Designing a minibinder against flavodoxin

The surface of flavodoxin that this binder covers is a patchwork of loops, strands and helices, where aromatic rings lie among acidic side chains. The binder is a helical miniprotein of 65 residues.

Target sequence: MGIALFFGSTTGNTEDIADQIRNILGSDRVDIFNVADDSVSLMLEYSTVICGIPTWDYGELQADWEDIWEEIDALDLTGIQMAFFGCGDQIGYPEWYQDAMGLLHDKCIGLGATAIGYWPTSGYQYEESKAQTHDGSQFIGLAVDEDGQHELTEQRVSTWCQQLLAEINEV

Starting binder sequence: RARNFSPEEVARLIERMVRRYARHMGVPVEDVRGDEEVLFERMRHNGFTEEDARRLLRIYLESLQ

Computed backbone of the complex, before any changes:
Amino acid sequence: MGIALFFGSTTGNTEDIADQIRNILGSDRVDIFNVADDSVSLMLEYSTVICGIPTWDYGELQADWEDIWEEIDALDLTGIQMAFFGCGDQIGYPEWYQDAMGLLHDKCIGLGATAIGYWPTSGYQYEESKAQTHDGSQFIGLAVDEDGQHELTEQRVSTWCQQLLAEINEV
Amino acid sequence: RARNFSPEEVARLIERMVRRYARHMGVPVEDVRGDEEVLFERMRHNGFTEEDARRLLRIYLESLQ
Repeated sequence: MGIALFFGSTTGNTEDIADQIRNILGSDRVDIFNVADDSVSLMLEYSTVICGIPTWDYGELQADWEDIWEEIDALDLTGIQMAFFGCGDQIGYPEWYQDAMGLLHDKCIGLGATAIGYWPTSGYQYEESKAQTHDGSQFIGLAVDEDGQHELTEQRVSTWCQQLLAEINEV
Repeated sequence: RARNFSPEEVARLIERMVRRYARHMGVPVEDVRGDEEVLFERMRHNGFTEEDARRLLRIYLESLQ
């Protein structure tokens, strides 16, 4: 069964990460959808869905995700495993780090999805995040920082993809 | 790399940033539209390259004429 990857991207950073994920997981295994072009109802065709969203401004959604935000509410995501990744600037926006990823995760979980792909907060330097677990030990998805930690991205994405493959196979 | 934006898309993008910044700072929207340096900095913080930020902001400011 295939994997869907949905992303929204304005400056191209999130799209670049989405392409890296597809290449590591296998391009014949992952169908990529840009939410600007494709209906989020296509999530219902897959048992595993990856979502990518950068955080804009002061903890705000990326524009294309925002434009279709209410369409997501109509989905029943029960039985779907979902993983999340986000792009954000932990130095420039330390009080709102990865907030859009957290908002998207929480919305999908509220619609019945089962989350996979949690990621440690160690190695990051931010103040507040809506994308962390209550005890602050994990992000609810992969946090990418192309502004301050670009050199870590390849290793982070590769490690996370191996983690996802293990988590998917635990079913 | 930022995608190619039509003038209408530039207006929507920058007006969204204008409203968000004005709300965050508690200032009138019209004061933000007139502050080219603030708008440039907001675009840079949102990940636009310097070249793209200048190009898109010029398109936006011309549309206010």

At the outset, the binder's first and third helices and nearby loops face the target's aromatic W56, Y58, Y93 and W96 and its acidic D57, E60, D64, E66 and D67. Each mutant is made from the best binder so far, called the parent sequence. All structures are modelled, and every verdict on binding comes from calculation rather than measurement.

1. What happens with R1Q+R20K? Result: a large predicted loss, and the parent sequence stays. Binder R1, in the opening loop, only grazes target T11 and G12. R20 in helix 1 is far more engaged: it lies against target D57 and E60, forms salt bridges with D57 and E66, and hydrogen-bonds to the backbone of L61. The mutant cannot be placed reliably on the target. Lysine keeps the charge but lacks arginine's broad hydrogen-bonding tip, a plausible cause, though the substitutions are not separated.

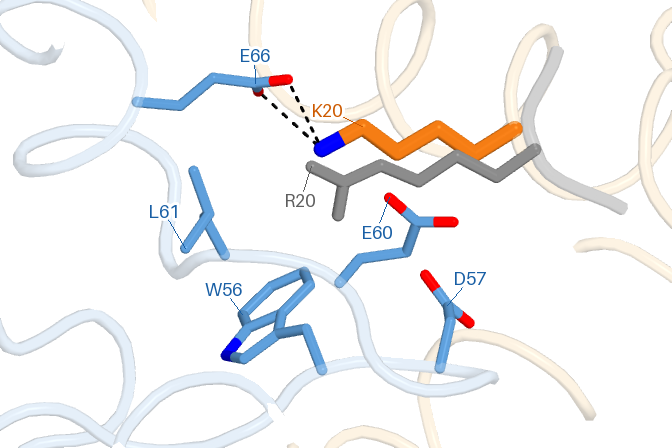
R20K beside target W56, D57, E60, L61 and E66, with the old side chain gray, the new one orange and target residues blue. The close-ups each come from a single predicted structure, whose polar contacts are dashed; the description keeps to bonds found in a majority of the models.

2. How does Y21R, in helix 1, fare? Result: computed binding goes up, and this mutant becomes the parent sequence. The tyrosine rests against target Y58, whereas the arginine both rests there and hydrogen-bonds to it. Elsewhere, binder H45 gains a hydrogen bond to target D89, and binder R42 loses its own to target Y58. Arginine probably suits the site because its long stem can lie along a ring while its tip donates hydrogen bonds, and its charge complements an acidic surface.

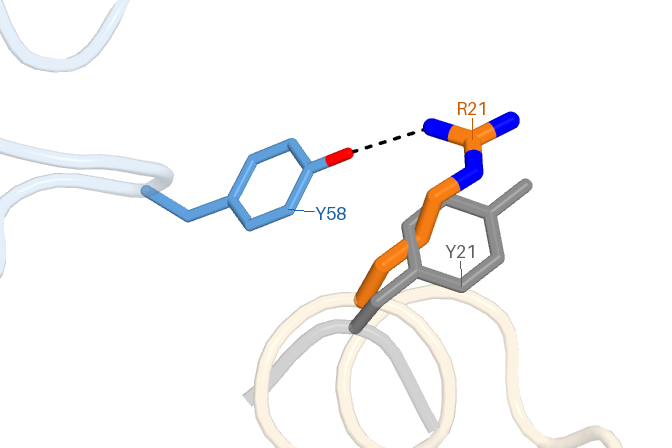
Y21R next to target Y58.

3. With Y21R in place, what does R20T+N46E do? Result: the mutant is a much poorer predicted binder and is dropped. In the parent sequence, N46 in helix 3 leans on target W56 and hydrogen-bonds to both the backbone and side chain of D57. No dependable complex emerges for the mutant. Threonine seems too short to replace R20's network, and glutamate would bring negative charge near target D57, so either could be responsible.

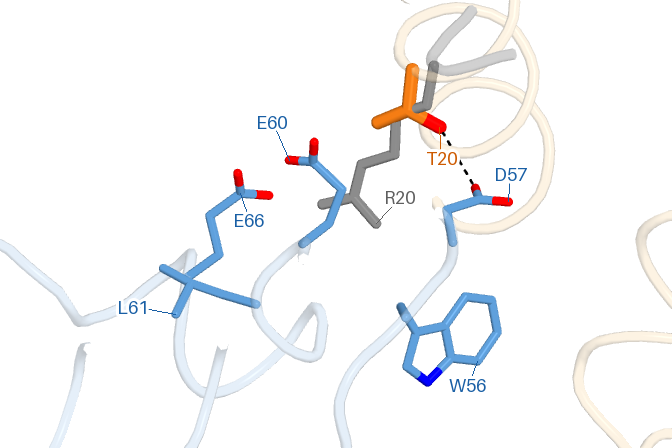
R20T among target W56, D57, E60, L61 and E66.

4. Does R20K+F48I help or hurt? Result: computed binding falls steeply, so the pair is not kept. Binder F48, in the loop after helix 3, sits against target T11 and W56, while R20 pairs with target D57 and E66. The mutant's position is too uncertain to read new contacts. R20K has now appeared in two large losses with different partners, which casts suspicion on lysine here without proving the case.

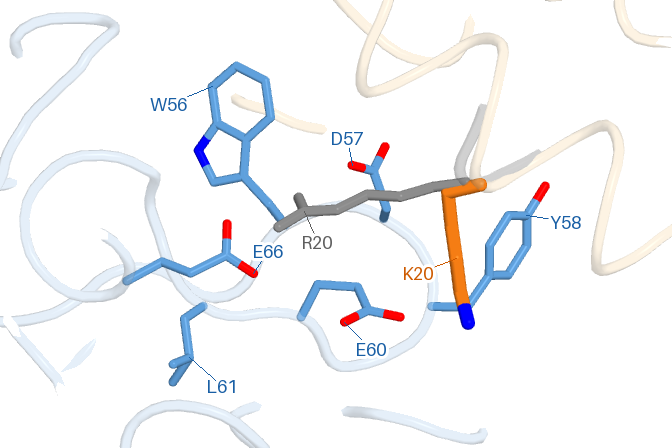
R20K laid onto the parent sequence's pose, with target W56, D57, Y58, E60, L61 and E66.

5. What about N46Y alone? Result: it is far inferior by the score, and N46 stays. The asparagine's contact with target W56 and hydrogen bonds to D57 give way to a model with no settled binding mode. This time the loss belongs to a single substitution. A small amide can donate and accept hydrogen bonds at close quarters, and a bulky phenol ring probably cannot fit the same space.

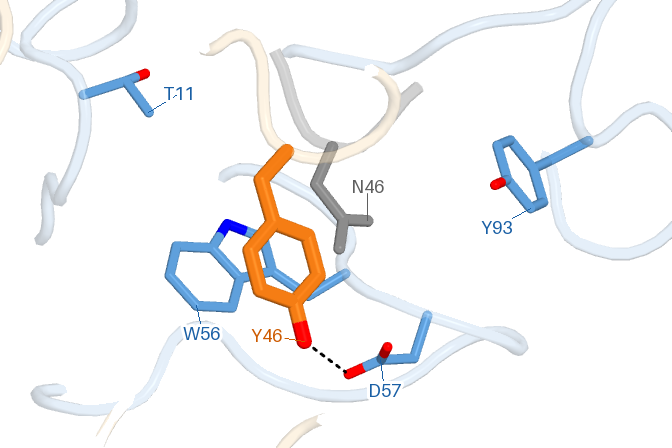
N46Y with target T11, W56, D57 and Y93.

6. Which way does R16I+G47L move the prediction? Result: sharply down, leaving the parent sequence unchanged. Binder R16 in helix 1 lies over target A63 and forms salt bridges with E66 and D67, all in a helix. The backbone of binder G47 hydrogen-bonds to target N13. The mutant has no trustworthy placement. Isoleucine cannot pair with acids, and leucine may strain a loop shaped around glycine, but their shares of the loss are unknown.

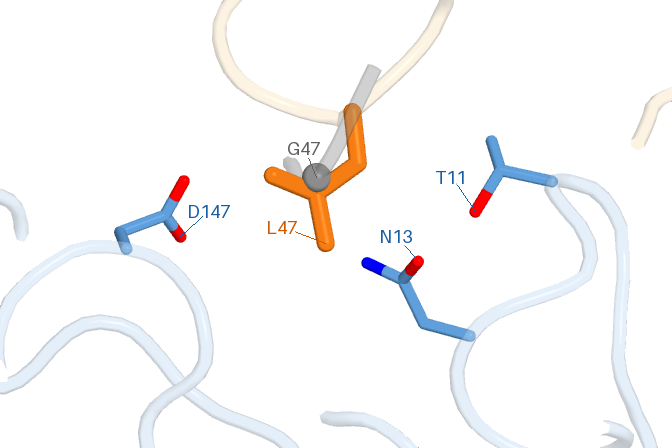
G47L near target T11, N13 and D147.

7. How does R16K+N46M compare with the parent sequence? Result: it is a far poorer predicted binder and is set aside. Its contacts cannot be assigned with confidence. Lysine could in principle still pair with target E66 or D67, though with less reach than arginine. Methionine might cover target W56 but cannot donate asparagine's hydrogen bonds to D57. Either change may matter.

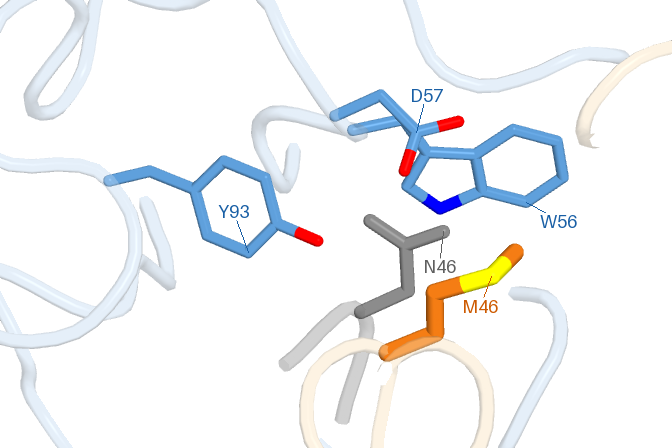
N46M beside target W56, D57 and Y93.

8. What follows from R16I+M17R, at neighbouring positions in helix 1? Result: a large predicted loss, so neither is carried forward. In the parent sequence, R16 meets target E66 and D67, and M17 touches target W56. The mutant finds no convincing fit. Net charge is unchanged, but a greasy side chain would now face the acids and a charged one the tryptophan, suggesting that the location of a charge matters.

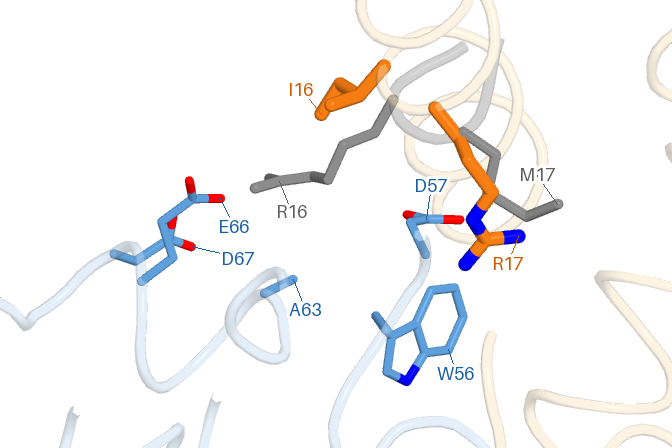
R16I and M17R laid onto the parent sequence's pose, with target W56, D57, A63, E66 and D67.

9. What is the effect of R44A+N46L in helix 3? Result: computed binding drops a long way, and the mutant is discarded. Binder R44 only brushes target D147, whereas N46 is tied closely to target W56 and D57. Without a reliable model of the mutant, N46L is only the likelier cause: leucine is close to asparagine in size, but its side chain makes no hydrogen bonds.

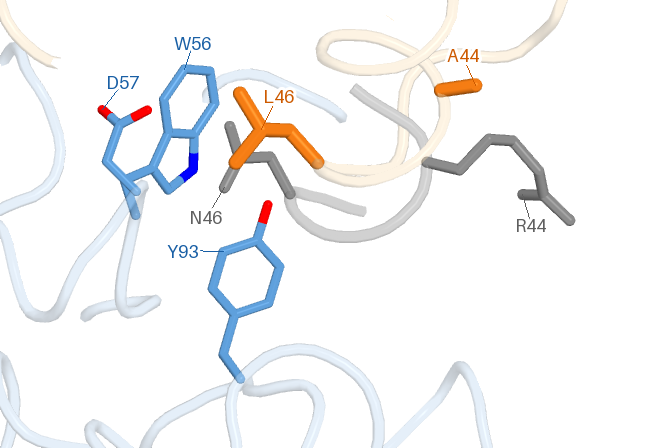
N46L and R44A, shown with target W56, D57 and Y93.

10. Does H24V change predicted binding? Result: yes, it brings a large loss, and H24 is retained. This helix 1 histidine nestles against target Y58 and W96, and with valine the binder has no well-defined position. A short, branched side chain probably cannot reach those rings as a flat imidazole does. Valine is also less favorable in helices.

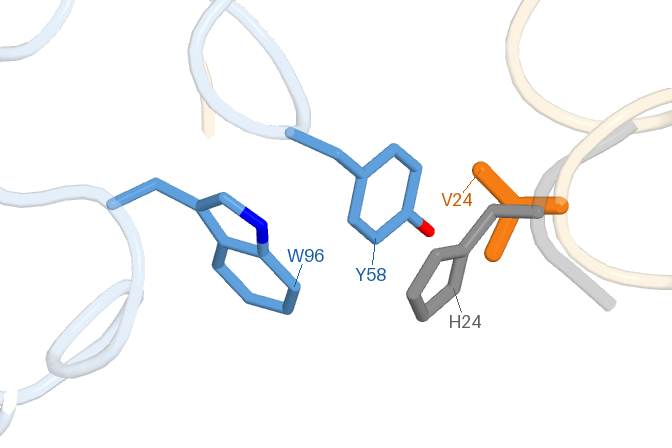
H24V facing target Y58 and W96.

11. Where does R23E+N46W land? Result: far below the parent sequence by the score, so it goes no further. Binder R23 in helix 1 forms a salt bridge with target E60, which glutamate would be expected to repel. Tryptophan at binder position 46 would probably crowd target W56 and D57. The mutant's complex is too uncertain to confirm either explanation.

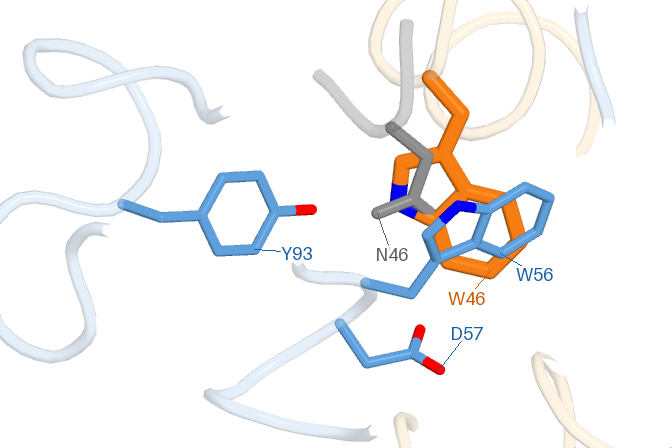
N46W alongside target W56, D57 and Y93.

12. How does helix 1 respond to M17L+H24K? Result: computed binding goes down heavily, and the parent sequence stands. Binder M17 normally contacts target W56, and H24 contacts target Y58 and W96, but the mutant yields no credible arrangement. Leucine is hydrophobic yet less adaptable than methionine, and lysine trades a ring for a flexible chain. Either might spoil the fit against these aromatics.

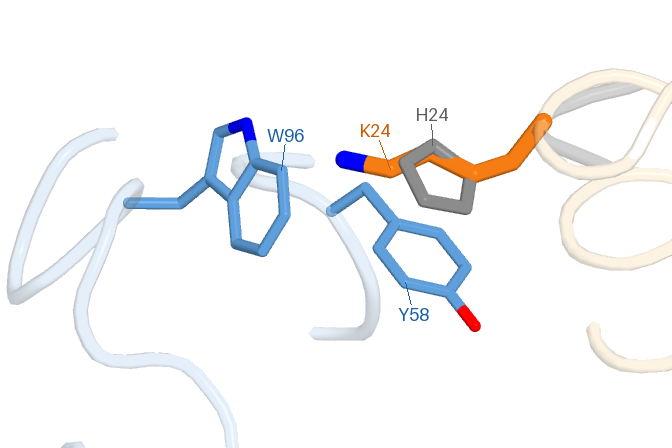
H24K laid onto the parent sequence's pose, beside target Y58 and W96.

13. Is L13Y+R44K a gain, a loss or neither? Result: a large predicted loss, and it is not adopted. Binder L13 in helix 1 presses on target W56, while R44 has only a glancing contact with target D147. New contacts cannot be read from the uncertain model. Crowding by the larger tyrosine seems more likely than harm from the mild change at the edge, though neither is tested alone.

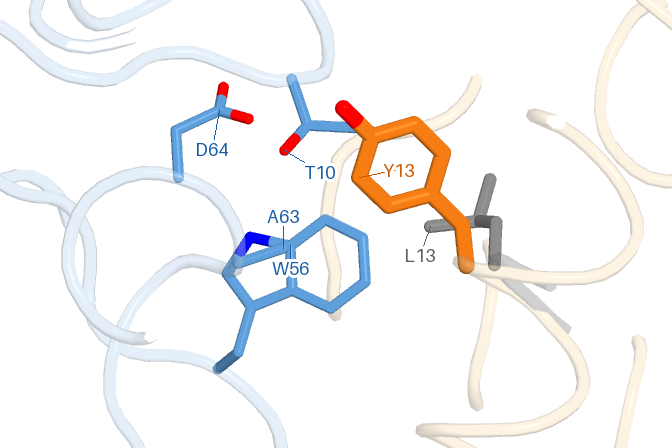
L13Y among target T10, W56, A63 and D64.

14. What do the loop substitutions A2M+F48I bring? Result: a predicted gain, and both join Y21R in the parent sequence. Binder A2 makes a backbone-to-backbone hydrogen bond with target T11, whereas M2 packs against that residue. I48 keeps phenylalanine's contact with target W56 but leaves T11. Binder R42 gains a salt bridge to target D57, plus packing and a hydrogen bond with Y58. Meanwhile binder R21 stops leaning on target Y58, and binder H45 loses target D89 and G92. Methionine may cover what isoleucine vacates, but the credit cannot be divided. Since F48I is tolerated here, R20K looks more responsible for the loss in mutant 4.

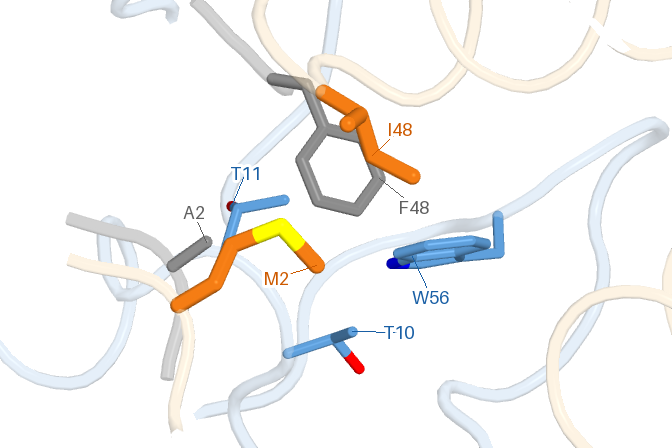
F48I and A2M with target T10, T11 and W56.

15. How does F5N+L13W perform? Result: it is a much poorer predicted binder and is rejected. In the parent sequence, loop residue F5 lies on target T10, and L13 on target W56. The mutant lacks a reliable bound position. Asparagine removes hydrophobic surface and tryptophan adds considerable bulk. As with L13Y, a large ring may not fit, but again a second substitution clouds the reading.

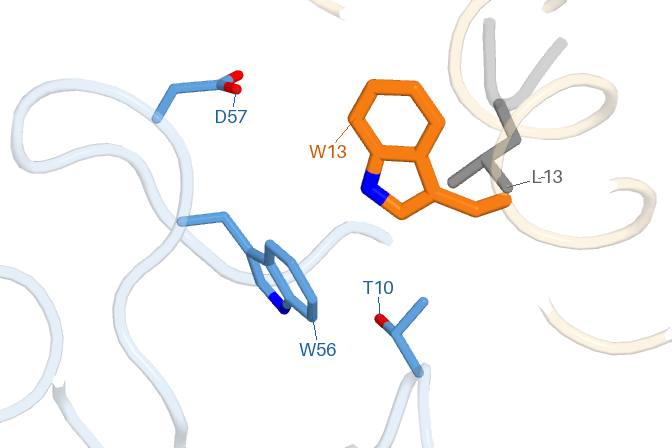
L13W near target T10, W56 and D57.

16. What comes of R3K+R42Q? Result: the mutant is superior by the score and becomes the parent sequence. Loop residue R3 forms a salt bridge with target D64, while K3 holds no lasting contact. In helix 3, R42 pairs with target D57, hydrogen-bonds to Y58 and Y93, and rests on Y58, while Q42 simply hydrogen-bonds to D57. These local changes do not explain the gain. It may arise elsewhere, since binder R1 gains a salt bridge with target E15, and binder H45 recovers target D89 and G92.

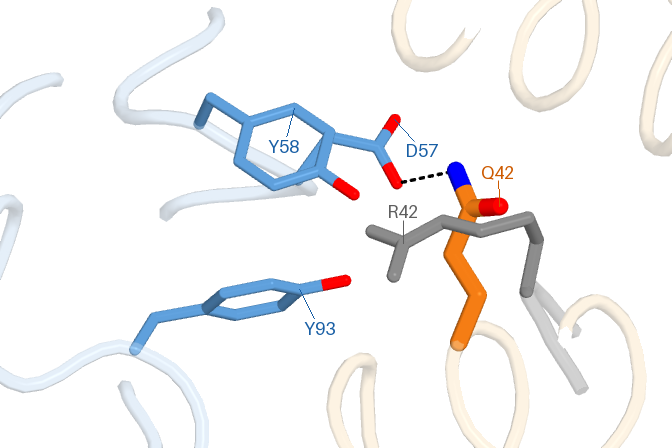
R42Q beside target D57, Y58 and Y93.

17. What happens with F5W+Q42R? Result: computed binding goes down, so F5 and Q42 stay. Binder F5 by now only skims target T10, and W5 makes fuller contact. R42 exchanges glutamine's hydrogen bond to target D57 for bonds to Y58 and Y93 and packing on Y58. Binder N46 also gains a hydrogen bond to target Y93. However, binder M2 loses target T11, and binder H45 loses target D89 and G92. Arginine at 42 may compete with H45's contacts, although F5W could also contribute to the loss.

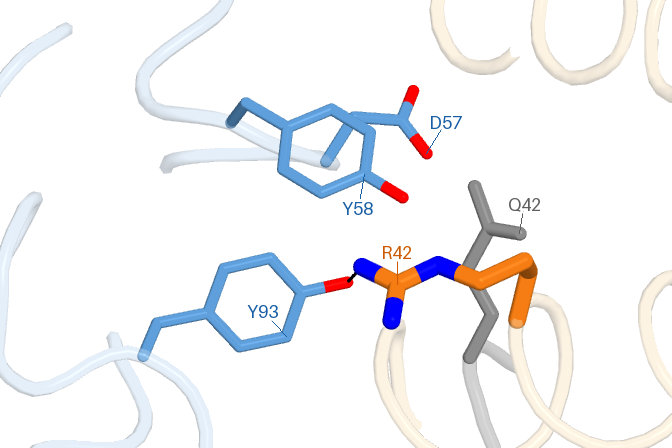
Q42R with target D57, Y58 and Y93.

18. How does H24Y fare? Result: predicted binding is about level, and the parent sequence keeps H24. Tyrosine lies against target Y58 and W96 just as histidine does. Set beside the large losses with valine and with the lysine-containing pair, this suggests that a flat ring matters more here than histidine's particular chemistry.

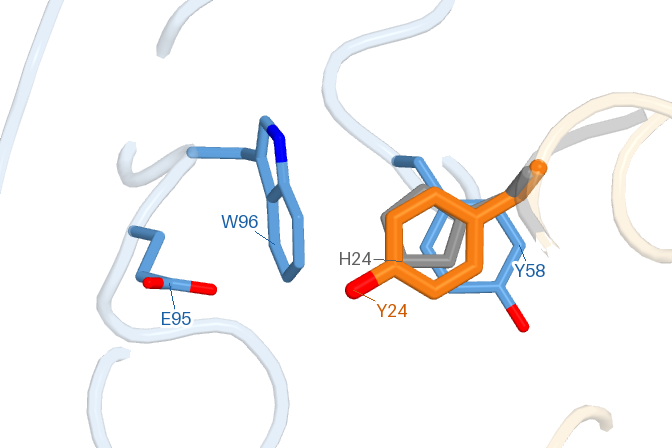
H24Y near target Y58, E95 and W96.

The best design overall is mutant 16, which carries A2M+R3K+Y21R+R42Q+F48I. It is a far better predicted binder than the starting design, and its interface is modelled with confidence.

Final binder sequence: RMKNFSPEEVARLIERMVRRRARHMGVPVEDVRGDEEVLFEQMRHNGITEEDARRLLRIYLESLQ

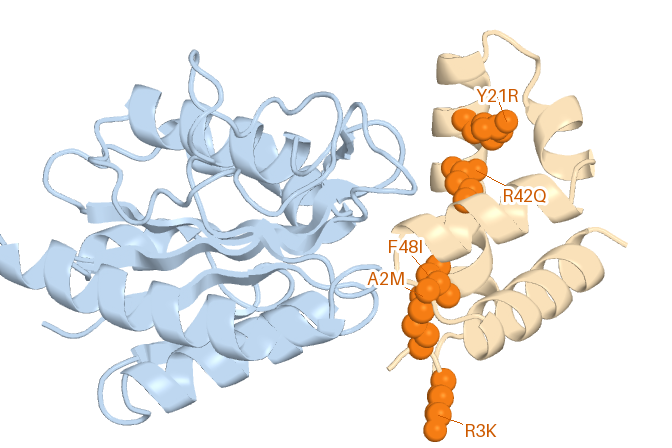
The whole final complex, with the target pale blue, the binder pale orange and the side chains that differ from the start as orange spheres.

The predictions favor a binder that meets this target's acids with well-placed arginines along helix 1: R16 for target E66 and D67, R20 for D57 and E66, and R23 for E60. Around target W56, they favor medium-sized hydrophobic side chains, as in binder L13, M17 and I48, with M2 covering target T11. Target Y58 is better served by arginine than tyrosine at binder position 21, and a ring at position 24 spans target Y58 and W96. In helix 3, the preferred design uses polar side chains: N46 and Q42 hydrogen-bond to target D57, and H45 reaches target D89, G92 and Y93.

The clearest things to avoid are tyrosine at binder position 46 and valine at 24, each a large predicted loss alone. Every mutant that replaces R16, M17, R20 or N46, or puts a large ring at position 13, also fares much worse, although most of that evidence comes from paired substitutions. The predictions give no reason to treat lysine as a stand-in for arginine at 16 or 20, or to choose a side chain merely because it makes more contacts.